The target is nitrate reductase from Mycobacteriaceae, possibly a single domain of it: MQHRTVWQGSALLLKRPDERFPARLATVEEMLGHLDAGFAILLGRTTAALRNLDTGAAVLDHTHTFGRRKHCSLLLTHWIADDNRERAVHRQAFVDAYRAGGVPPPAGVMPDHLAAVLEFAAHVDPEGGRQLLVEHRVPIAALQRALSDAGSPYAHAVAAVCATLPEVGAEEVRSVPGSGAAAETVGTQHVHLDVPPN

The starting binder is a 120-residue nanobody, numbered sequentially along its chain: QVQLVESGGGMVQPGGSLRLSCAASGFTFSDFGMSWVRRAPGKGPEWVSVILAVFGSTSYADSVEGRFTISRDNAKNTLYLQMNSLKPEDTALYYCARNRPGSGKSFDYWGQGTQVTVSS

A model of the two together, with the target as the first chain:
């Protein structure tokens, strides 16, 4: 109950805002009443911050936050591989999981989109969906860290998702492709701050 | 204050078609997964189909897959069930139901139902 509610609330928040966005926030805020305080606080921080934006500003914020491939991708395979061919291989696991749960992949969105996986896990196949989330907990944690580093209120909603999954170490997160450290790369060397570039 | 009102039921011959509608009010329709559930004479409720909120993914019970199509029009706050190739086994009272957020086949509000009767 708790985890599936967190997953659905987060999926609603991660969906691109549209003209019904204020009502969507109200729906998620109602869901918070069914959650333990830790989850309710995290999702509530996201809803409160987003409520300060009119719909146009919210659309722009979502686009700027998630539209940059190297910084905060909602596509989980972007945190696994930089090569499109390799990403396509990894996406098959999502397609297979949706089919095993009795549904086609969602239309109009890549199968590895975090919000699509969350909705699948919340409503269609909690066991299969949890397994997908667990298998991708490092990419999800990397997204959460990137959002937090960017000061995005979406960081709190993704943190709530991470809290439903087994813990991931900070160093494990820093090593994934597409982490924030990629912006400091010199040539092909991915440097830590204490390793001088060539 | 949540209201779900089904319509479109009726009597039809085997092999025929019907389209059910469900008018929703009192909540933000587009934020909720919506299901059709049916109750045949003398039987308990049977989940038929769902359409999800965020991406509109659909799922069907094995007994209706390939014959029934669930859809929604969020602008009109209306849920639909297109039923083709109807069989006598499909005879039931059909309910529109709102899925509880994060609860697969669990529902918090129901309509009164619309009767579908398939007989020769």

The site is mostly helical, with neighbouring loops. The binder's CDR1 lies against target Ala23, Arg24 and Thr27. CDR2 gathers around target Glu119, and CDR3 reaches target Arg4, Met31 and His123. All structures here are computed, and every statement about binding rests on a prediction for the interface rather than a measurement. Each mutant is made from, and compared with, the best design so far, called the incumbent.

## Phenylalanine at 102

What does G102F do in CDR3? It is predicted to weaken binding greatly. Binder Gly102 hydrogen-bonds through its backbone to target Arg4 and His123, whereas the mutant cannot be placed reliably. A backbone lying this close may leave no room for a ring.

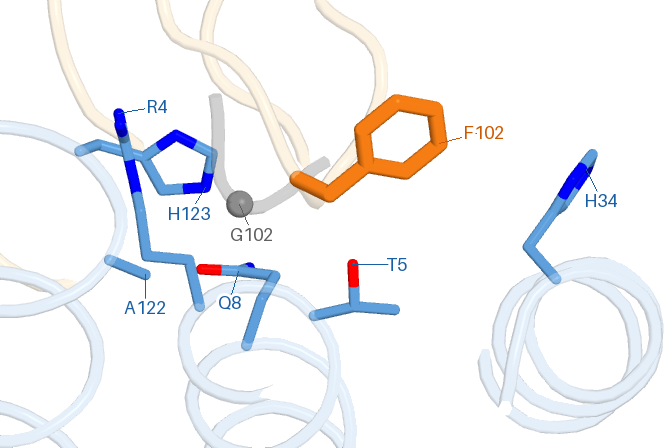
G102F, with the old residue in gray, the new in orange and target residues, including Arg4 and His123, in blue. These views use one predicted model apiece and draw its polar contacts as dashes; the text goes by what most predictions agree on, which may be fewer bonds.

## Phenylalanine at 52

How does the same ring fare in CDR2, as L52F? Computed binding goes down sharply. Binder Leu52 rests against target Glu119, His123 and Val124, and no dependable arrangement emerges with phenylalanine. Both side chains are hydrophobic, so size or shape probably matters.

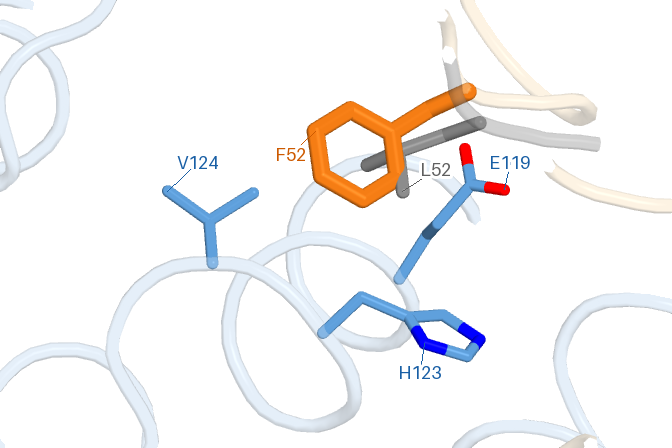
L52F beside target Glu119, His123 and Val124.

## Changes in two loops

What comes of V54K/F55L/G102Y? Predicted affinity decreases steeply, and the binder's position becomes uncertain. In the incumbent, Val54 sits among target Ala11, Leu12, Lys15 and Glu119, while Phe55 covers target Val109, His113, Ala115 and Ala116. A positive charge near target Lys15, a lost ring or bulk at binder position 102 could each contribute.

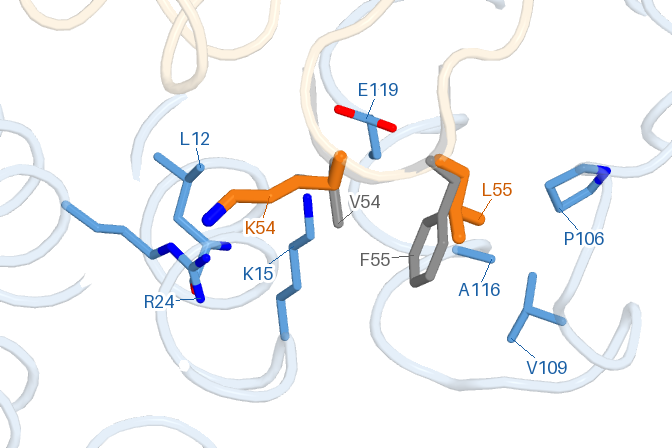
F55L and V54K laid onto the earlier design's pose, with target Leu12, Lys15, Val109 and Glu119.

## Small and polar replacements

Does S30G/V54S/S103D help or hurt? It is far inferior by the score, with no trustworthy model of the complex. Binder Ser30 only grazes target Arg20, and binder Ser103 only brushes target Met1, Arg4, Ala122 and His123. Losing the well-packed Val54 is a plausible cause, though this mutant cannot separate the three.

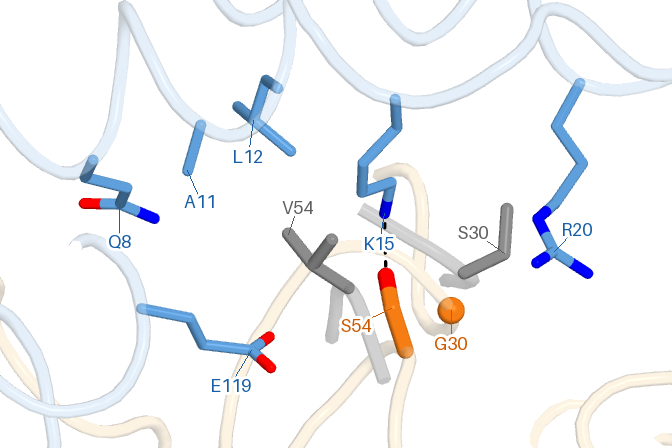
V54S and S30G near target Ala11, Leu12, Lys15, Arg20 and Glu119.

## An isomer and a charge

What happens with L52I/T58K? The pair is predicted to weaken binding substantially, and its contacts are unresolved. Isoleucine moves the branch of binder residue 52 toward the backbone, which may spoil its fit against target His123. Lysine adds length and charge where binder Thr58 skims target Val103 and Pro104. Either could be responsible.

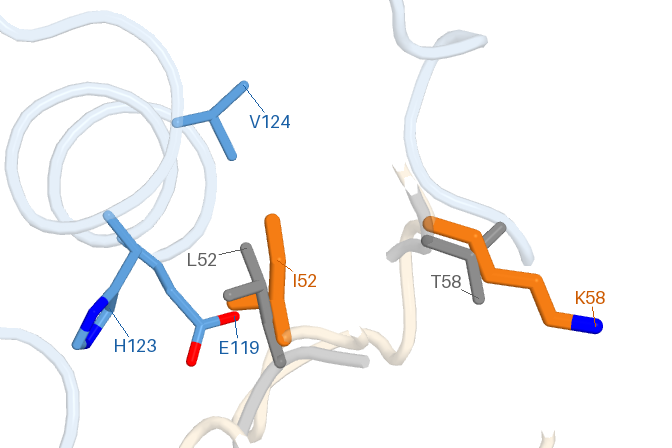
L52I and T58K with target Glu119, His123 and Val124.

## Hydrophobic residues at 31 and 99

How does D31F/N99L compare? Computed binding goes down, though less drastically than in the earlier mutants, and no clear docking emerges. Binder Asp31 lies against target Arg24 and hydrogen-bonds to Thr27, a polar setting that phenylalanine may suit poorly. Binder Asn99 has only marginal contact with target His123, but its replacement may also count.

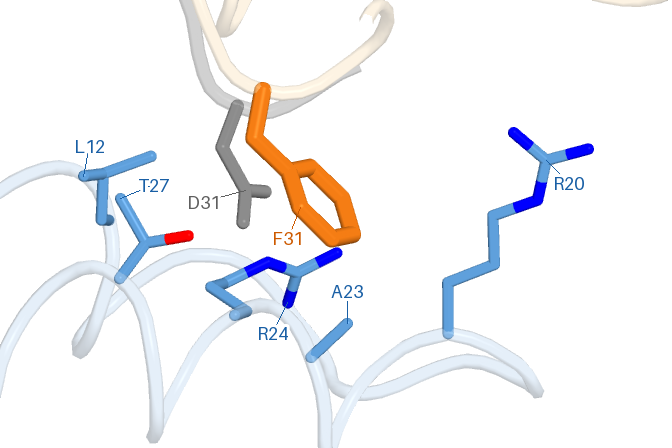
D31F among target Ala23, Arg24 and Thr27.

## Isoleucine at 58

What is the effect of T58I? Predicted affinity increases, and this mutant becomes the incumbent. Binder residue 58 only skims target Val103 and Pro104, both before and after. Isoleucine may suit those nonpolar neighbours, but the contacts do not explain the gain.

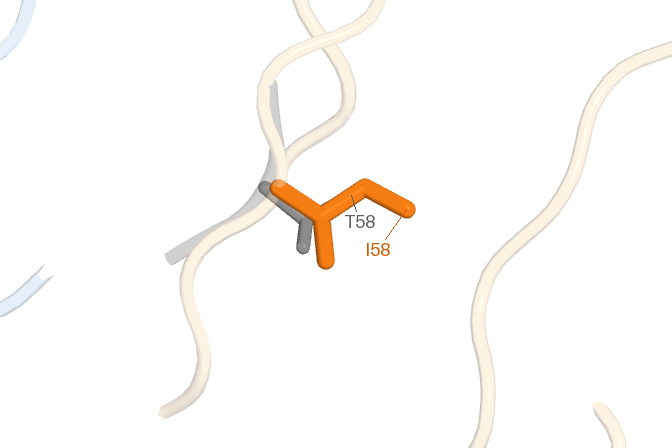
T58I, with no target residue close enough to be drawn.

## Serine at 54

What does V54S do alone? It is far inferior to the new incumbent by the score, and the model settles on no reliable placement. Serine is smaller and more polar than valine, so it probably cannot replace the packing against target Ala11 and Leu12.

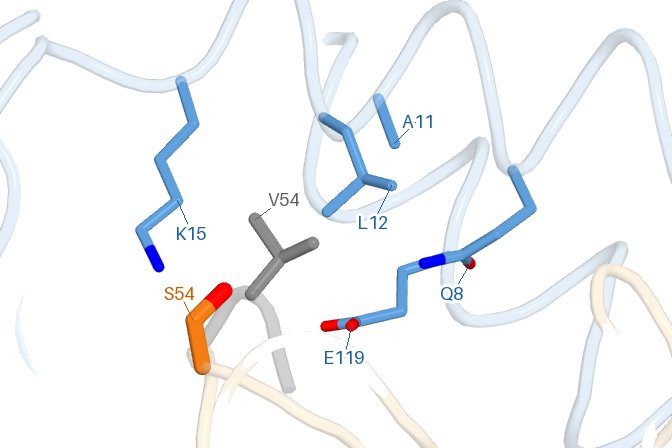
V54S beside target Ala11, Leu12, Lys15 and Glu119.

## Neighbours in CDR3

Where does G104I/K105R lead? It is predicted to strengthen binding, and both mutations are carried forward. Binder Gly104 hardly reaches the target, whereas Ile104 nestles against target His123, Val124 and Pro126. Neither lysine nor arginine at binder position 105 makes a lasting contact. The added hydrophobic packing is the likelier explanation, although neither mutation is tested alone.

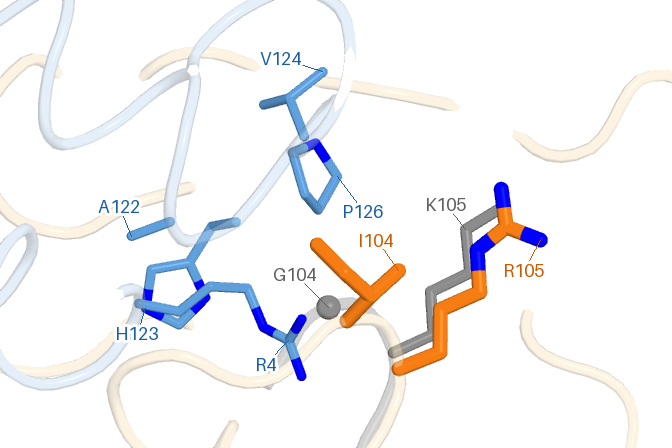
G104I and K105R with target His123, Val124 and Pro126.

## Tryptophan at 54, glutamine at 100

How is V54W/R100Q received? Predicted affinity decreases greatly, leaving no credible bound arrangement. Tryptophan may be too large for the space binder Val54 occupies beside target Glu119. Binder Arg100 only brushes target His123, yet removing its charge could matter too.

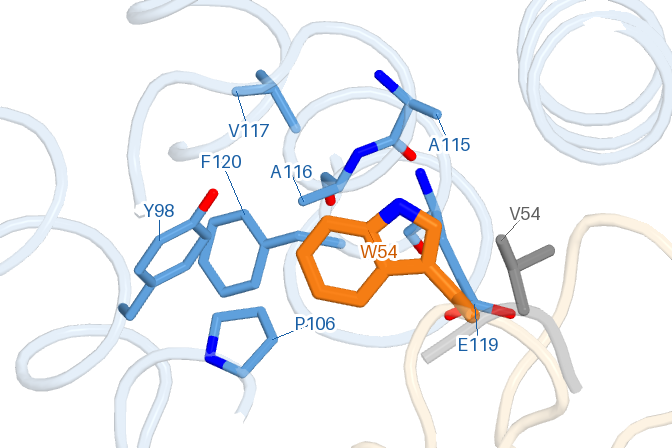
V54W laid onto the earlier design's pose, near target Ala115, Ala116, Glu119 and Phe120.

## Shifting a glycine

What follows from S57T/G102V/S103G? Computed binding drops a long way, and the new contacts cannot be assigned. In the incumbent, the backbones of Gly102 and Ser103 both hydrogen-bond to target His123, while Ser57 grazes target Pro106. A branched residue at 102 and a flexible one at 103 may reshape that stretch of CDR3, though no single cause is isolated.

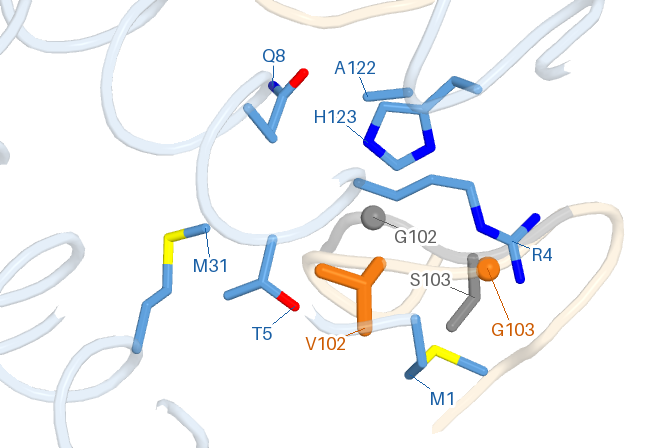
G102V and S103G near target Arg4, Met31 and His123.

## A hydroxyl at 55

Does F55Y make a difference? It is predicted to weaken binding by a wide margin. Like Phe55, binder Tyr55 lies on target Val109, Ala115 and Ala116 and makes a backbone hydrogen bond to Glu119, so the contacts leave the loss unexplained. One possibility is that the hydroxyl gives up water without finding a partner on this nonpolar patch.

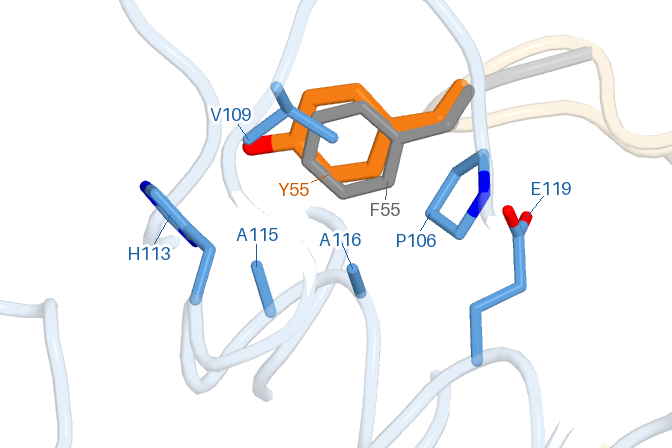
F55Y with target Val109, Ala115, Ala116 and Glu119.

## Glutamine at 54

What about a longer side chain, with V54Q? Computed binding goes down heavily. The packing of binder Val54 gives way to an uncertain fit. As with serine, a polar group seems poorly matched to target Ala11 and Leu12.

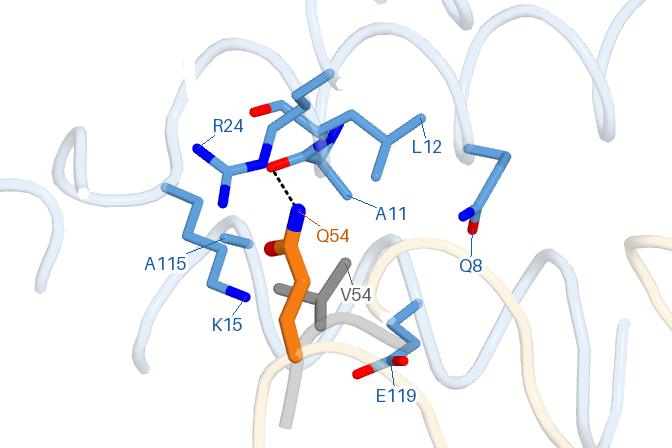
V54Q among target Ala11, Leu12, Lys15 and Glu119.

## Phenylalanine at 54

How does the nonpolar V54F perform? By the score it is much inferior, and no convincing interface replaces the one valine makes. Hydrophobicity alone appears insufficient: the space between target Leu12 and Glu119 may not accommodate a rigid ring.

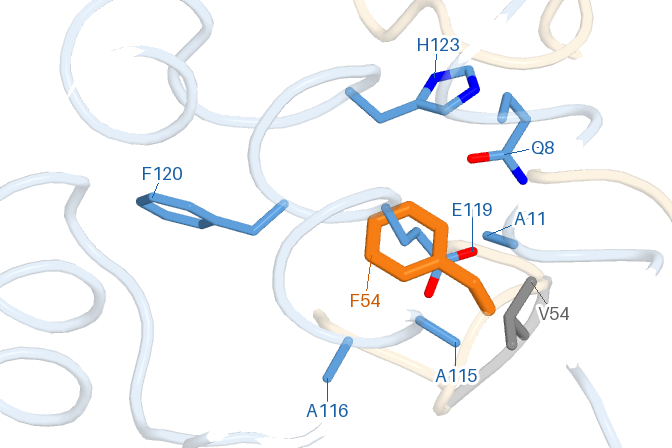
V54F laid onto the earlier design's pose, with target Ala11, Ala115, Glu119 and Phe120.

## Three changes in CDR2

What does V54L/S57T/I58T bring? Computed binding goes up, making this the incumbent, with threonine restored at 58. Binder Leu54 keeps valine's packing partners and adds a backbone hydrogen bond to target Lys15. Binder Thr57 now rests on target Val103, while Thr58 stays peripheral. Nearby, binder Phe55 gains packing against target Lys15 but loses its backbone bond to Glu119. Leucine may fill its space without a ring's bulk, but the credit belongs to the combination.

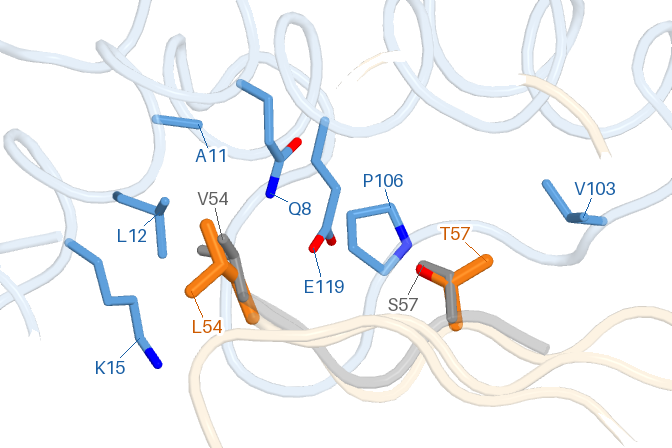
V54L and S57T with target Leu12, Lys15, Val103 and Glu119.

## Branched residues at 58, 101 and 104

Which way does T58I/P101T/I104V move things? Predicted affinity is essentially unchanged, so the incumbent stays. Binder Thr101 keeps proline's contact with target Met31 and adds Gln8, binder Val104 meets the same residues as isoleucine, and position 58 remains at the edge. The mutations may each be neutral, or their effects may cancel.

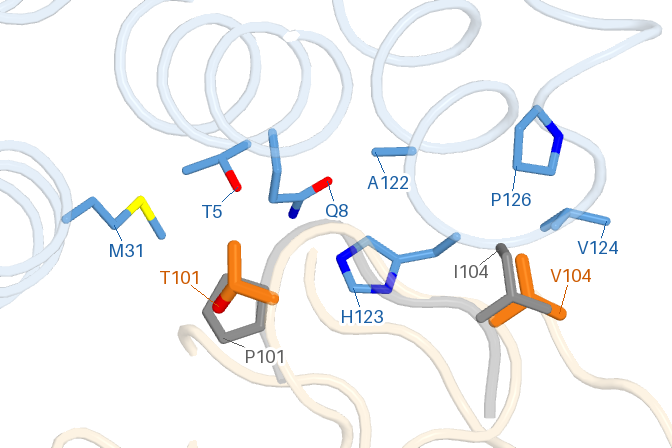
I104V and P101T near target Gln8, Met31, His123, Val124 and Pro126.

## What the predictions favor

The best design of the series carries V54L/S57T/G104I/K105R, and its predicted binding is far stronger than that of the start: QVQLVESGGGMVQPGGSLRLSCAASGFTFSDFGMSWVRRAPGKGPEWVSVILALFGTTSYADSVEGRFTISRDNAKNTLYLQMNSLKPEDTALYYCARNRPGSIRSFDYWGQGTQVTVSS

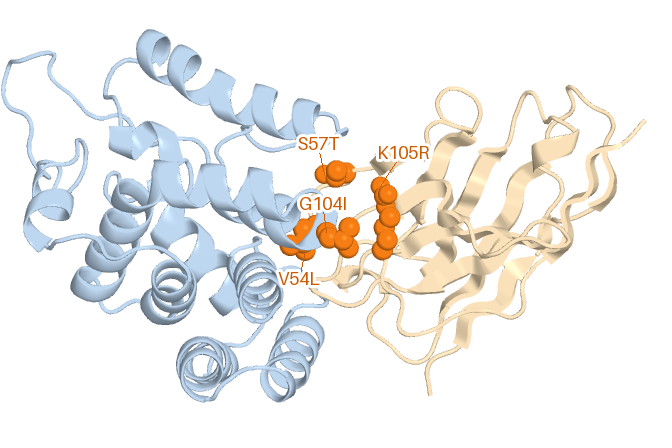
The whole final complex, with the target pale blue, the binder pale orange and side chains that differ from the start as orange spheres.

In this confidently modelled interface, CDR2 pairs hydrophobic packing with backbone hydrogen bonds to target Glu119, Lys15 and Ala107. The predictions favor leucine at binder position 52, a medium aliphatic residue such as valine or leucine at 54, and phenylalanine at 55. Binder Thr57 adds contact with target Val103.

In CDR1, binder Asp31 supplies a salt bridge to target Arg24 and a hydrogen bond to Thr27. In CDR3, the favored pattern is Gly102 and Ser103, whose backbones bond to target His123, followed by a branched hydrophobic residue at 104 against target Val124 and Pro126.

The clearest things to avoid in the binder are polar or aromatic residues at 54, tyrosine at 55, and phenylalanine at 52 or 102. Other bulky replacements for Gly102 also look unfavorable, though they appear only in combinations.